Client: This site on a tetratricopeptide repeat protein from Orbaceae mixes greasy side chains with acids and amides. How does a minibinder cover the former while finding partners for the latter?

The target is: MFSFFKKNKQKVKEPKAEINASLTSEQIVEIEQSIQQLQQQIANSDDAKLLAVLNEKTGMLYHQLERIDLAIEYLEISLQHKKSIGEGYKILMSLYNLKRAEAATNGSMADIDFWMNKMDSMRNIAKQVTILRD

The starting binder is: SRELARAILRLYSRQLPKMSPDRAEAFRRAVRRIFRKNGVDFFNLFSSGGGSSAVLEKVLQQVEEAAAALQ

Predicted starting complex, target first:
Amino acid sequence: MFSFFKKNKQKVKEPKAEINASLTSEQIVEIEQSIQQLQQQIANSDDAKLLAVLNEKTGMLYHQLERIDLAIEYLEISLQHKKSIGEGYKILMSLYNLKRAEAATNGSMADIDFWMNKMDSMRNIAKQVTILRD
Amino acid sequence: SRELARAILRLYSRQLPKMSPDRAEAFRRAVRRIFRKNGVDFFNLFSSGGGSSAVLEKVLQQVEEAAAALQ
Repeated sequence: MFSFFKKNKQKVKEPKAEINASLTSEQIVEIEQSIQQLQQQIANSDDAKLLAVLNEKTGMLYHQLERIDLAIEYLEISLQHKKSIGEGYKILMSLYNLKRAEAATNGSMADIDFWMNKMDSMRNIAKQVTILRD
Repeated sequence: SRELARAILRLYSRQLPKMSPDRAEAFRRAVRRIFRKNGVDFFNLFSSGGGSSAVLEKVLQQVEEAAAALQ
């Protein structure tokens, strides 16, 4: 039995049940193949709505692989193509909070400020999306 | 200015799948350096804050040069 899904919200839980390290190499290969296909579709698209979806999916797949820095990058790019407060937004906010917590553990005030500023920018995105809905 | 921000993201996203993993990592790092030097951010490329047309034209040119250097 395998599950990719239990760890996609936060890295902070313990590494003792890491899906990426233990469950199946076949699942990892399938995810990596999906990422490659998404990246080709991104390279061949000019539609902002589609690019937001494709980059969001790519970031979420990297998150399942626990490739946190790549997940952050693609989710950020997704939001630049189209602001939204769906699954990608929630994951990105949680990853920023994870990075801030790691910076606090490492005692880096500059890194704490960096990630807090990212979280503030996310709150501004939520304001923008709410205003446009009305 | 929105066209320039869109062009920067388009260039960045289109170059990465053409690169080997090592080159893609180097390219991501170069782009992050370019952004930091010019006071821009992936989140705020489309906002009117620090992303004036002159700044974004410079960033686009520098990203183009970084992509060419890594080919």

Consultant: We can judge each round of binder changes against the template, the best design so far. All structures and binding effects here are computed, not measured.

Client: The first round is Arg10Ser/Arg14Ile/Leu16His/Leu45Thr. In the binder's first helix, Arg10 pairs with target Asp46 and Arg14 hydrogen-bonds to the backbone of target Ala43; both leucines only graze the target. Is association less stable?

Consultant: Yes, it is predicted to be far less stable. No reliable pose emerges, possibly because both arginine anchors are gone.

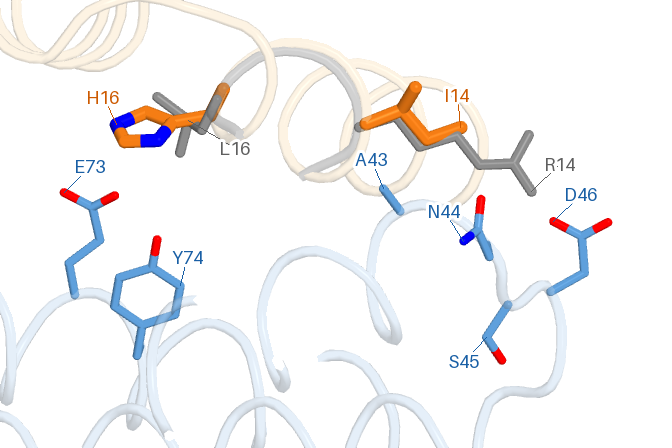
Arg14Ile/Leu16His overlaid on the template's pose near target Ala43, Asp46 and Tyr74, with old side chains gray, new ones orange and target residues blue. Dashes in these pictures mark polar contacts in a single prediction; only those that persist from model to model count as bonds in the text.

Client: Suppose the template acquires Phe42Tyr/Phe46Trp, in loop residues resting on target Ile77 and Gln80, respectively. Which way would binding move?

Consultant: Sharply downward, the prediction says, with no convincing placement. The larger, more polar rings may fit poorly.

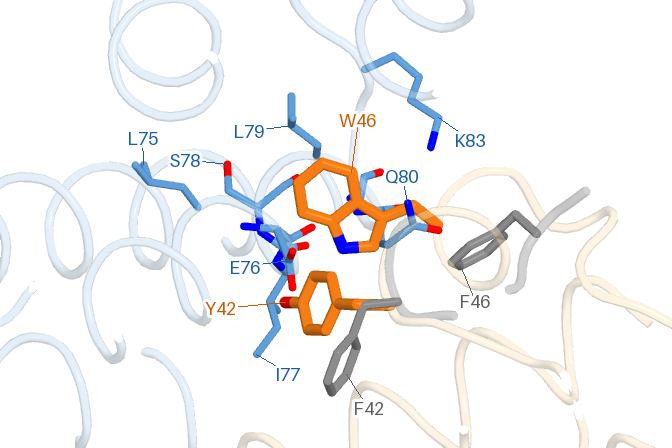
Phe42Tyr/Phe46Trp overlaid on the template's pose near target Ile77 and Gln80.

Client: Leu16Phe/Phe42Gln alters a light touch on target Glu73 and Tyr74, and the ring covering target Ile77. Is this variant a stronger binder?

Consultant: No, it is predicted to be much weaker, and its pose is uncertain. Glutamine is probably a poor cover for a greasy isoleucine, though Leu16Phe may contribute.

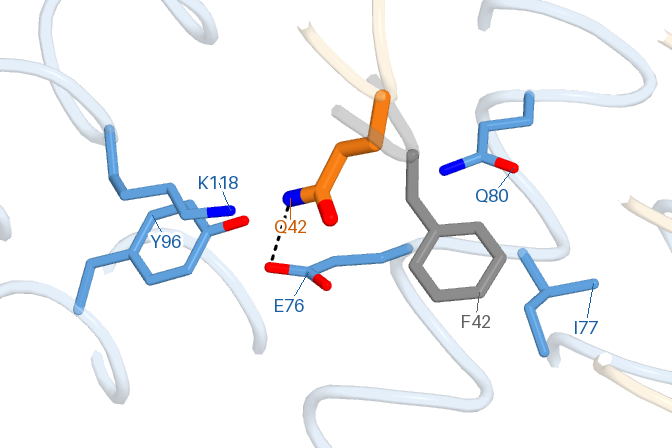
Phe42Gln near target Glu76, Ile77 and Gln80.

Client: Ser13, in the binder's first helix, scarcely reaches target Ile42. What happens to affinity with Ser13Gln?

Consultant: Predicted affinity rises greatly, and this becomes the template. Gln13 lies against target Ile42 and Ile77 and hydrogen-bonds to target Asn55. Its length likely lets its carbons cover the isoleucines while its amide reaches a polar partner.

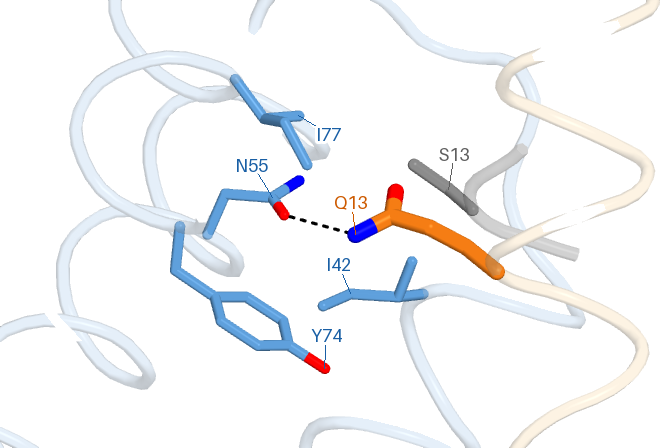
Ser13Gln with target Ile42, Asn55 and Ile77.

Client: Arg10Met/Glu25Met/Arg32Gly/Asp41Met replaces residues salt-bridged to target Asp46, Arg67, Glu73 and Lys118, respectively. Does recognition improve?

Consultant: No, modelled recognition worsens. Met10 rests on target Asp46 and Met41 on target Phe114, while binder positions 25 and 32, in the second helix, lose steady contact. Binder Arg28 pairs with target Glu73, but the new contacts apparently cannot repay the lost bridges.

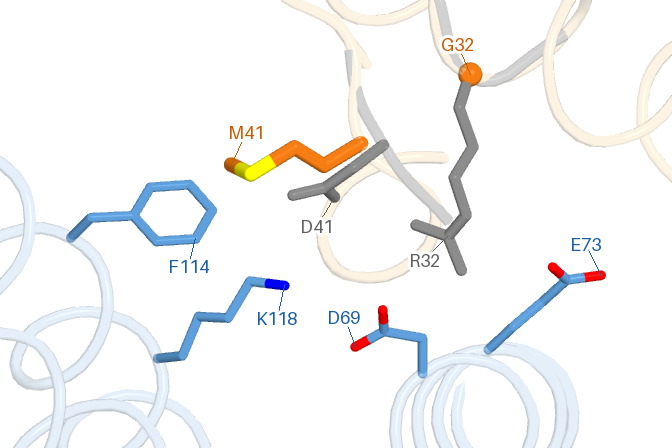
Arg32Gly/Asp41Met with target Glu73, Phe114 and Lys118.

Client: Does Phe46Glu, replacing the loop ring on target Gln80, make association less stable?

Consultant: Yes, computed stability drops. Glu46 hardly meets that glutamine, suggesting that a broad ring covers it better than a charged group that prefers water.

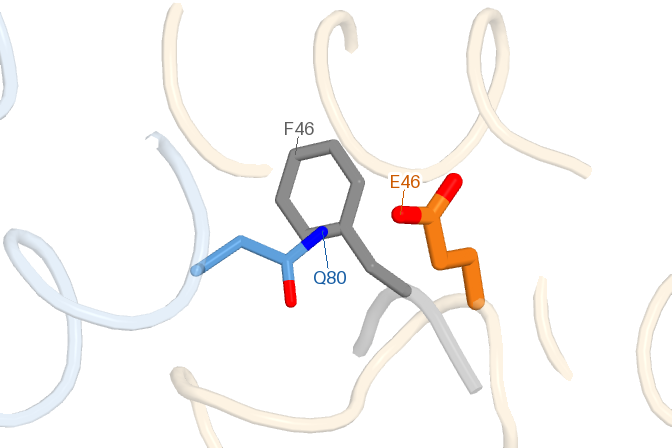
Phe46Glu beside target Gln80.

Client: Binder Tyr12 leans on target Glu73 and hydrogen-bonds to it, while binder Glu25 pairs with target Arg67. Where would Tyr12Val/Glu25Asp take binding?

Consultant: Far downward, by prediction, leaving no dependable pose. Valine lacks tyrosine's reach and hydroxyl, a plausible cause that this pair does not isolate.

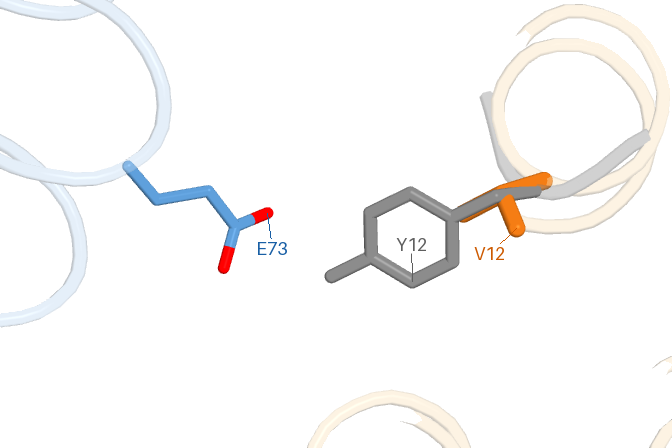
Tyr12Val overlaid on the template's pose beside target Glu73.

Client: Binder Leu9 touches target Ile77, Arg32 pairs with target Glu73, and Phe42 touches both; Pro17 skims target Gln39, Gln40 and Ala43. Is Leu9Ala/Pro17Arg/Arg32Ala/Phe42Val a stronger binder?

Consultant: No, it is expected to be much weaker. It has no trustworthy pose, but the shortened side chains would plausibly uncover target Ile77 and Glu73.

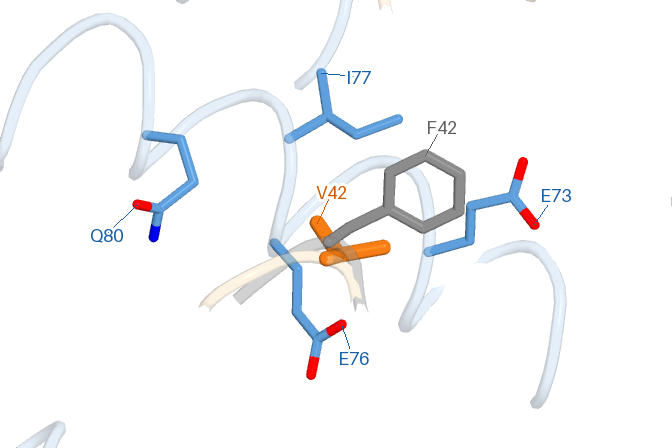
Phe42Val overlaid on the template's pose near target Glu73 and Ile77.

Client: What happens to affinity with Arg6Glu/Tyr12Val/Phe42Leu/Phe43Leu? Binder Arg6 has no steady partner, while Tyr12 and Phe42 cover target Glu73 and Ile77. Binder Phe43 sits against target Glu76, Ser121, Met122 and Ile125, its backbone hydrogen-bonded to target Gln80.

Consultant: Computed affinity falls steeply, and the placement is unresolved. Losing so many rings together may strip too much packing, though no single change can be blamed.

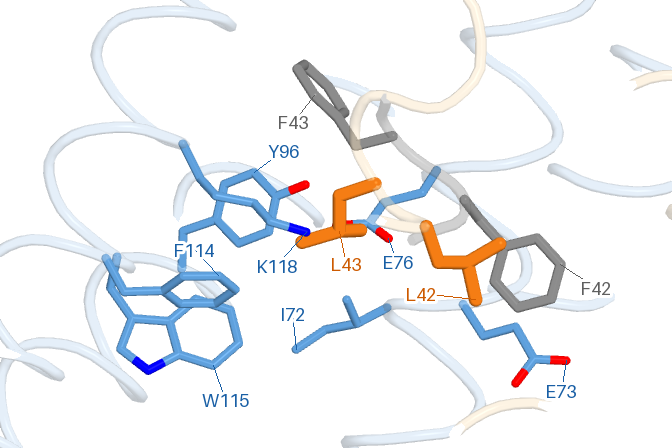
Phe42Leu/Phe43Leu overlaid on the template's pose near target Glu73, Glu76 and Tyr96.

Client: Leu9Val/Tyr12Thr/Arg32Met/Phe42Met changes the residues gathered on target Ile77 and Glu73. Does it improve recognition?

Consultant: No, predicted recognition worsens greatly. Val9 and Met42 still reach target Ile77, but Thr12 has no steady contact and Met32 only brushes target Glu73. Depriving that acid of these polar partners probably matters.

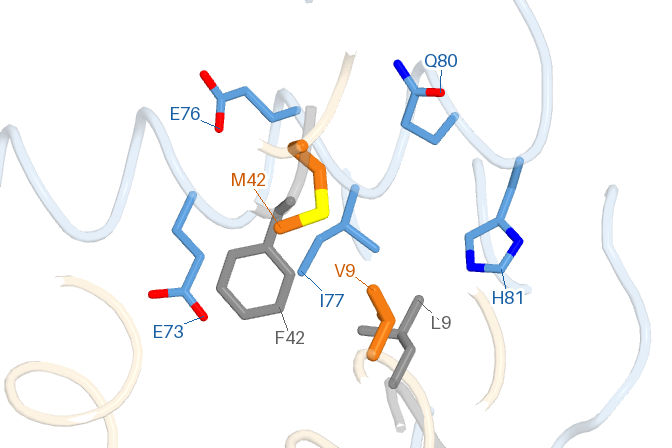
Leu9Val/Phe42Met with target Glu73, Glu76 and Ile77.

Client: Does Arg10Phe alone, at the salt bridge to target Asp46, make association less stable?

Consultant: Yes, the modelled complex is less stable. Phe10 merely grazes target Leu51, apparently a poor trade for a charge pair.

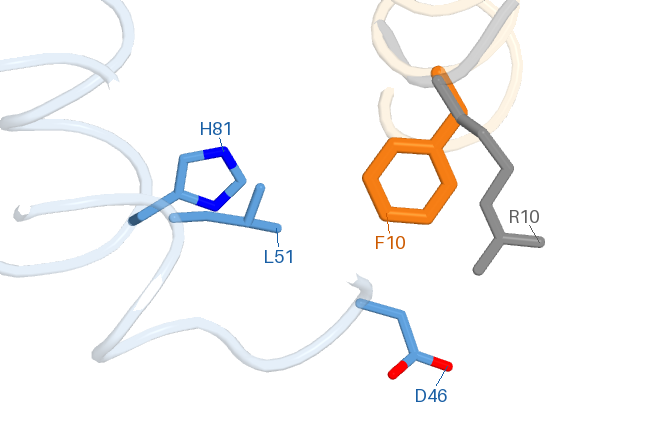
Arg10Phe with target Asp46 and Leu51.

Client: Imagine Arg10Asp/Tyr12Asn/Gln13Tyr/Leu16Tyr. The first three residues currently bond to target Asp46, Glu73 and Asn55, respectively, and Leu16 brushes target Tyr74. Which way would binding go?

Consultant: Steeply downward, in the prediction. The pose shifts, with Tyr13 lying on target Glu73 and Ile77 and hydrogen-bonding to target Glu76; the other new residues hold no steady contact. The first helix seems to lose the bonds that position it.

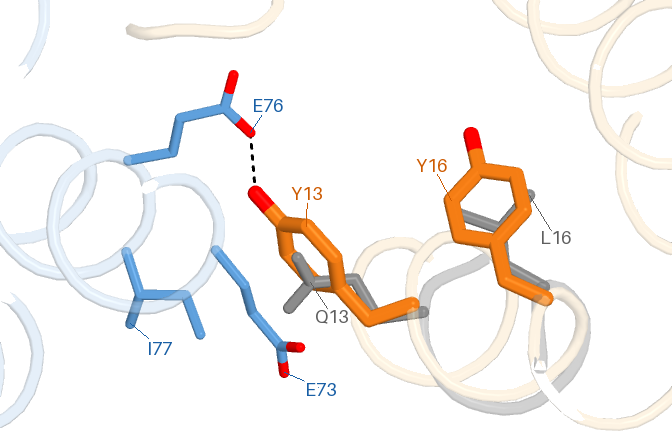
Gln13Tyr/Leu16Tyr near target Glu73, Glu76 and Ile77, with the old binder overlaid on the new pose.

Client: Is Leu9Ile/Pro17Val/Glu25Asp/Phe43Leu a stronger binder? In order, the old residues rest on target Ile77, skim target Gln39, pair with target Arg67 and occupy the patch around target Met122.

Consultant: Yes, it is predicted to be stronger, and all four changes enter the template. Ile9 meets target Gln80, Val17 settles on target Gln39, and Asp25 loses the bridge. Leu43 fits against target Glu76, Leu79, Tyr96 and Met122. Better nonpolar fit may outweigh the lost bridge, but the credit cannot be divided.

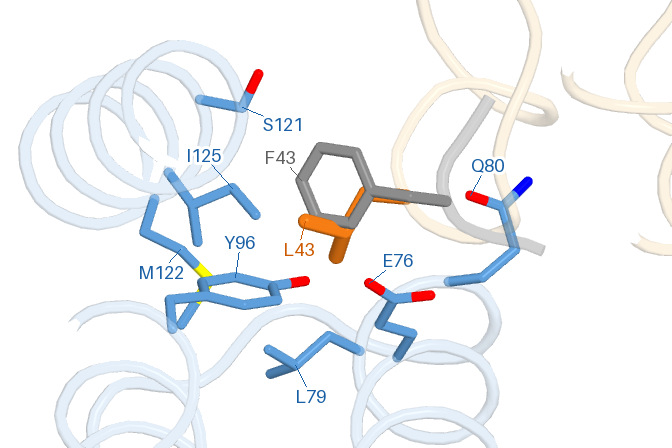
Phe43Leu with target Glu76, Leu79, Tyr96 and Met122.

Client: Leu45, in the binder's loop, just brushes target Gln80. What does Leu45Lys do to affinity?

Consultant: Predicted affinity holds about steady, and the template keeps leucine. Lys45 finds no lasting partner, so this position probably contributes little.

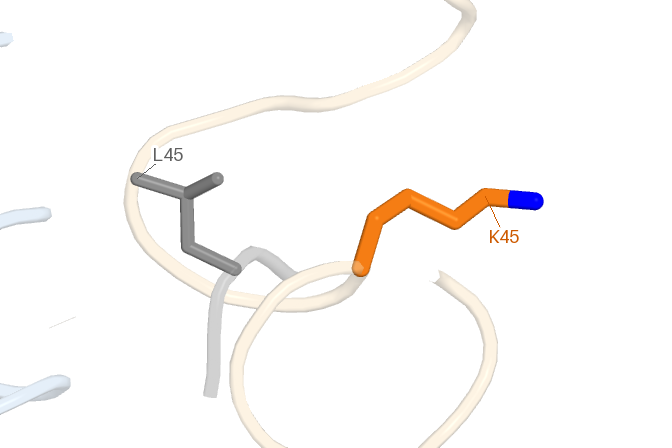
Leu45Lys, with the old binder overlaid on the new pose and no target residue near enough to draw.

Client: Does Ala5Leu/Tyr12Thr/Asp41Phe/Leu43Ala improve recognition? Ala5 grazes target Gln80, Tyr12 bonds to target Glu73, Asp41 pairs with target Lys118, and Leu43 fills the patch by target Met122.

Consultant: No, computed recognition is far worse, with no credible pose. Removing polar bonds while shrinking the loop's leucine probably costs too much.

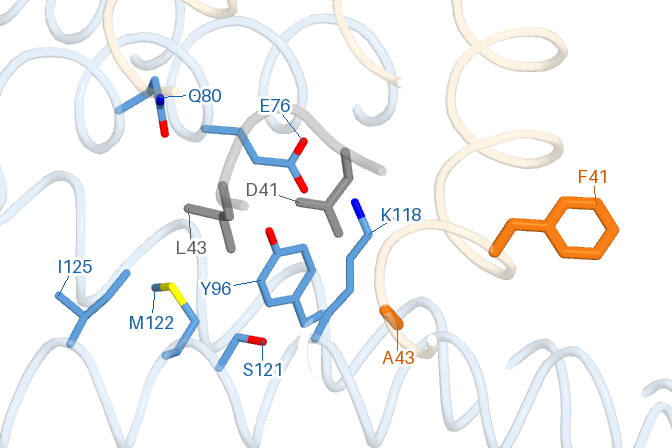
Asp41Phe/Leu43Ala overlaid on the template's pose near target Tyr96, Lys118 and Met122.

Client: Binder Arg28 touches target Leu70 and pairs with target Glu73, and Arg36 rests on target Phe114. Phe42 covers target Glu73, Glu76 and Ile77, while binder Asn44 skims target Gln80. Does Arg28Met/Arg36Tyr/Phe42Trp/Asn44His destabilize association?

Consultant: Yes, greatly, by prediction. Trp42 hydrogen-bonds to target Glu76 and Gln80, and His44 meets target Ser121. However, Met28 offers only packing, Tyr36 loses contact, and binder Asp41 loses its bridge to target Lys118. The lost charge pairs may outweigh the gains.

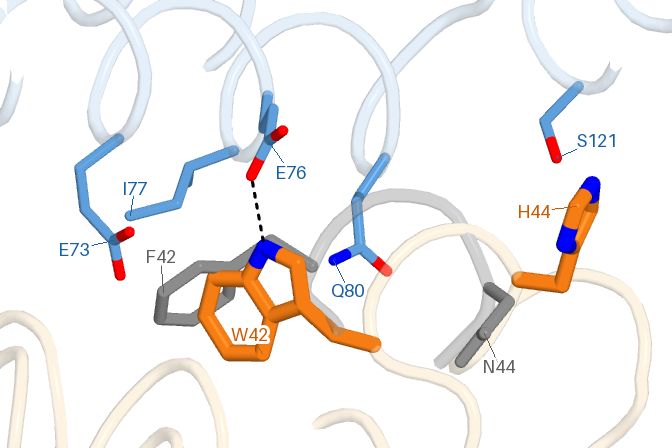
Phe42Trp/Asn44His with target Glu76, Ile77, Gln80 and Ser121.

Client: Suppose the template acquires Arg6Leu/Arg32Tyr. Arg6 has no steady partner, and Arg32 pairs with target Glu73. Where would binding move?

Consultant: Upward, the prediction says, and both changes are kept. Leu6 only brushes target His81, while Tyr32 both lies against target Glu73 and hydrogen-bonds to it. Tyrosine may suit that acid by covering its carbons while satisfying its carboxylate, though Arg6Leu could also contribute.

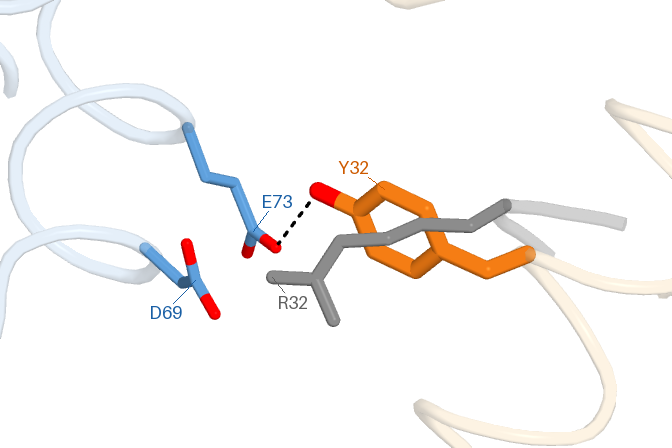
Arg32Tyr with target Asp69 and Glu73.

Client: Which design is best overall?

Consultant: The one carrying Arg6Leu/Leu9Ile/Ser13Gln/Pro17Val/Glu25Asp/Arg32Tyr/Phe43Leu. It is predicted to bind far better than the start, with a confidently modelled interface.

Its sequence is: SRELALAIIRLYQRQLVKMSPDRADAFRRAVYRIFRKNGVDFLNLFSSGGGSSAVLEKVLQQVEEAAAALQ

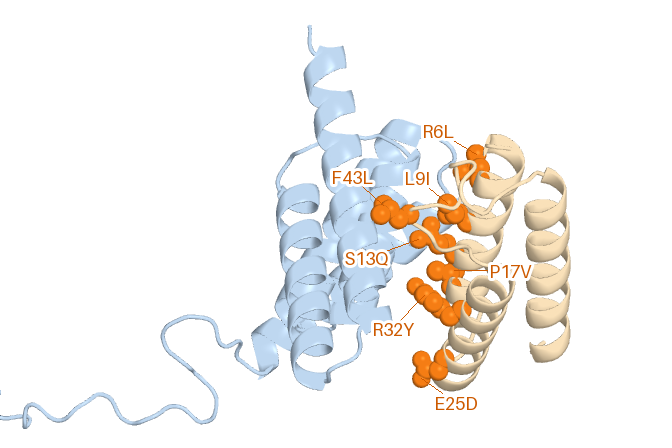
The whole final complex, with the target pale blue, the binder pale orange and side chains that differ from the start as orange spheres.

Client: So what does this target want from a binder?

Consultant: The predictions favor side chains that combine packing with a polar bond. Binder Gln13 is the clearest case, spanning target Ile42, Ile77 and Asn55. Binder Tyr12 and Tyr32 do similar work on target Glu73.

They also favor well-sized nonpolar residues: Ile9 and Phe42 on target Ile77, Val17 on target Gln39 and Ala43, Leu43 by target Tyr96 and Met122, and Phe46 on target Gln80. Charged residues complete the interface. In the final design, binder Arg10 and Arg14 hydrogen-bond to the target's backbone, Arg14 takes over the bridge to target Asp46, and Asp41 pairs with target Lys118.

Single changes argue against phenylalanine at binder position 10 and glutamate at 46. Every variant replacing Tyr12 or Phe42 fares far worse, though always alongside other changes, so the predictions favor keeping both rings and avoiding the loss of several salt bridges at once.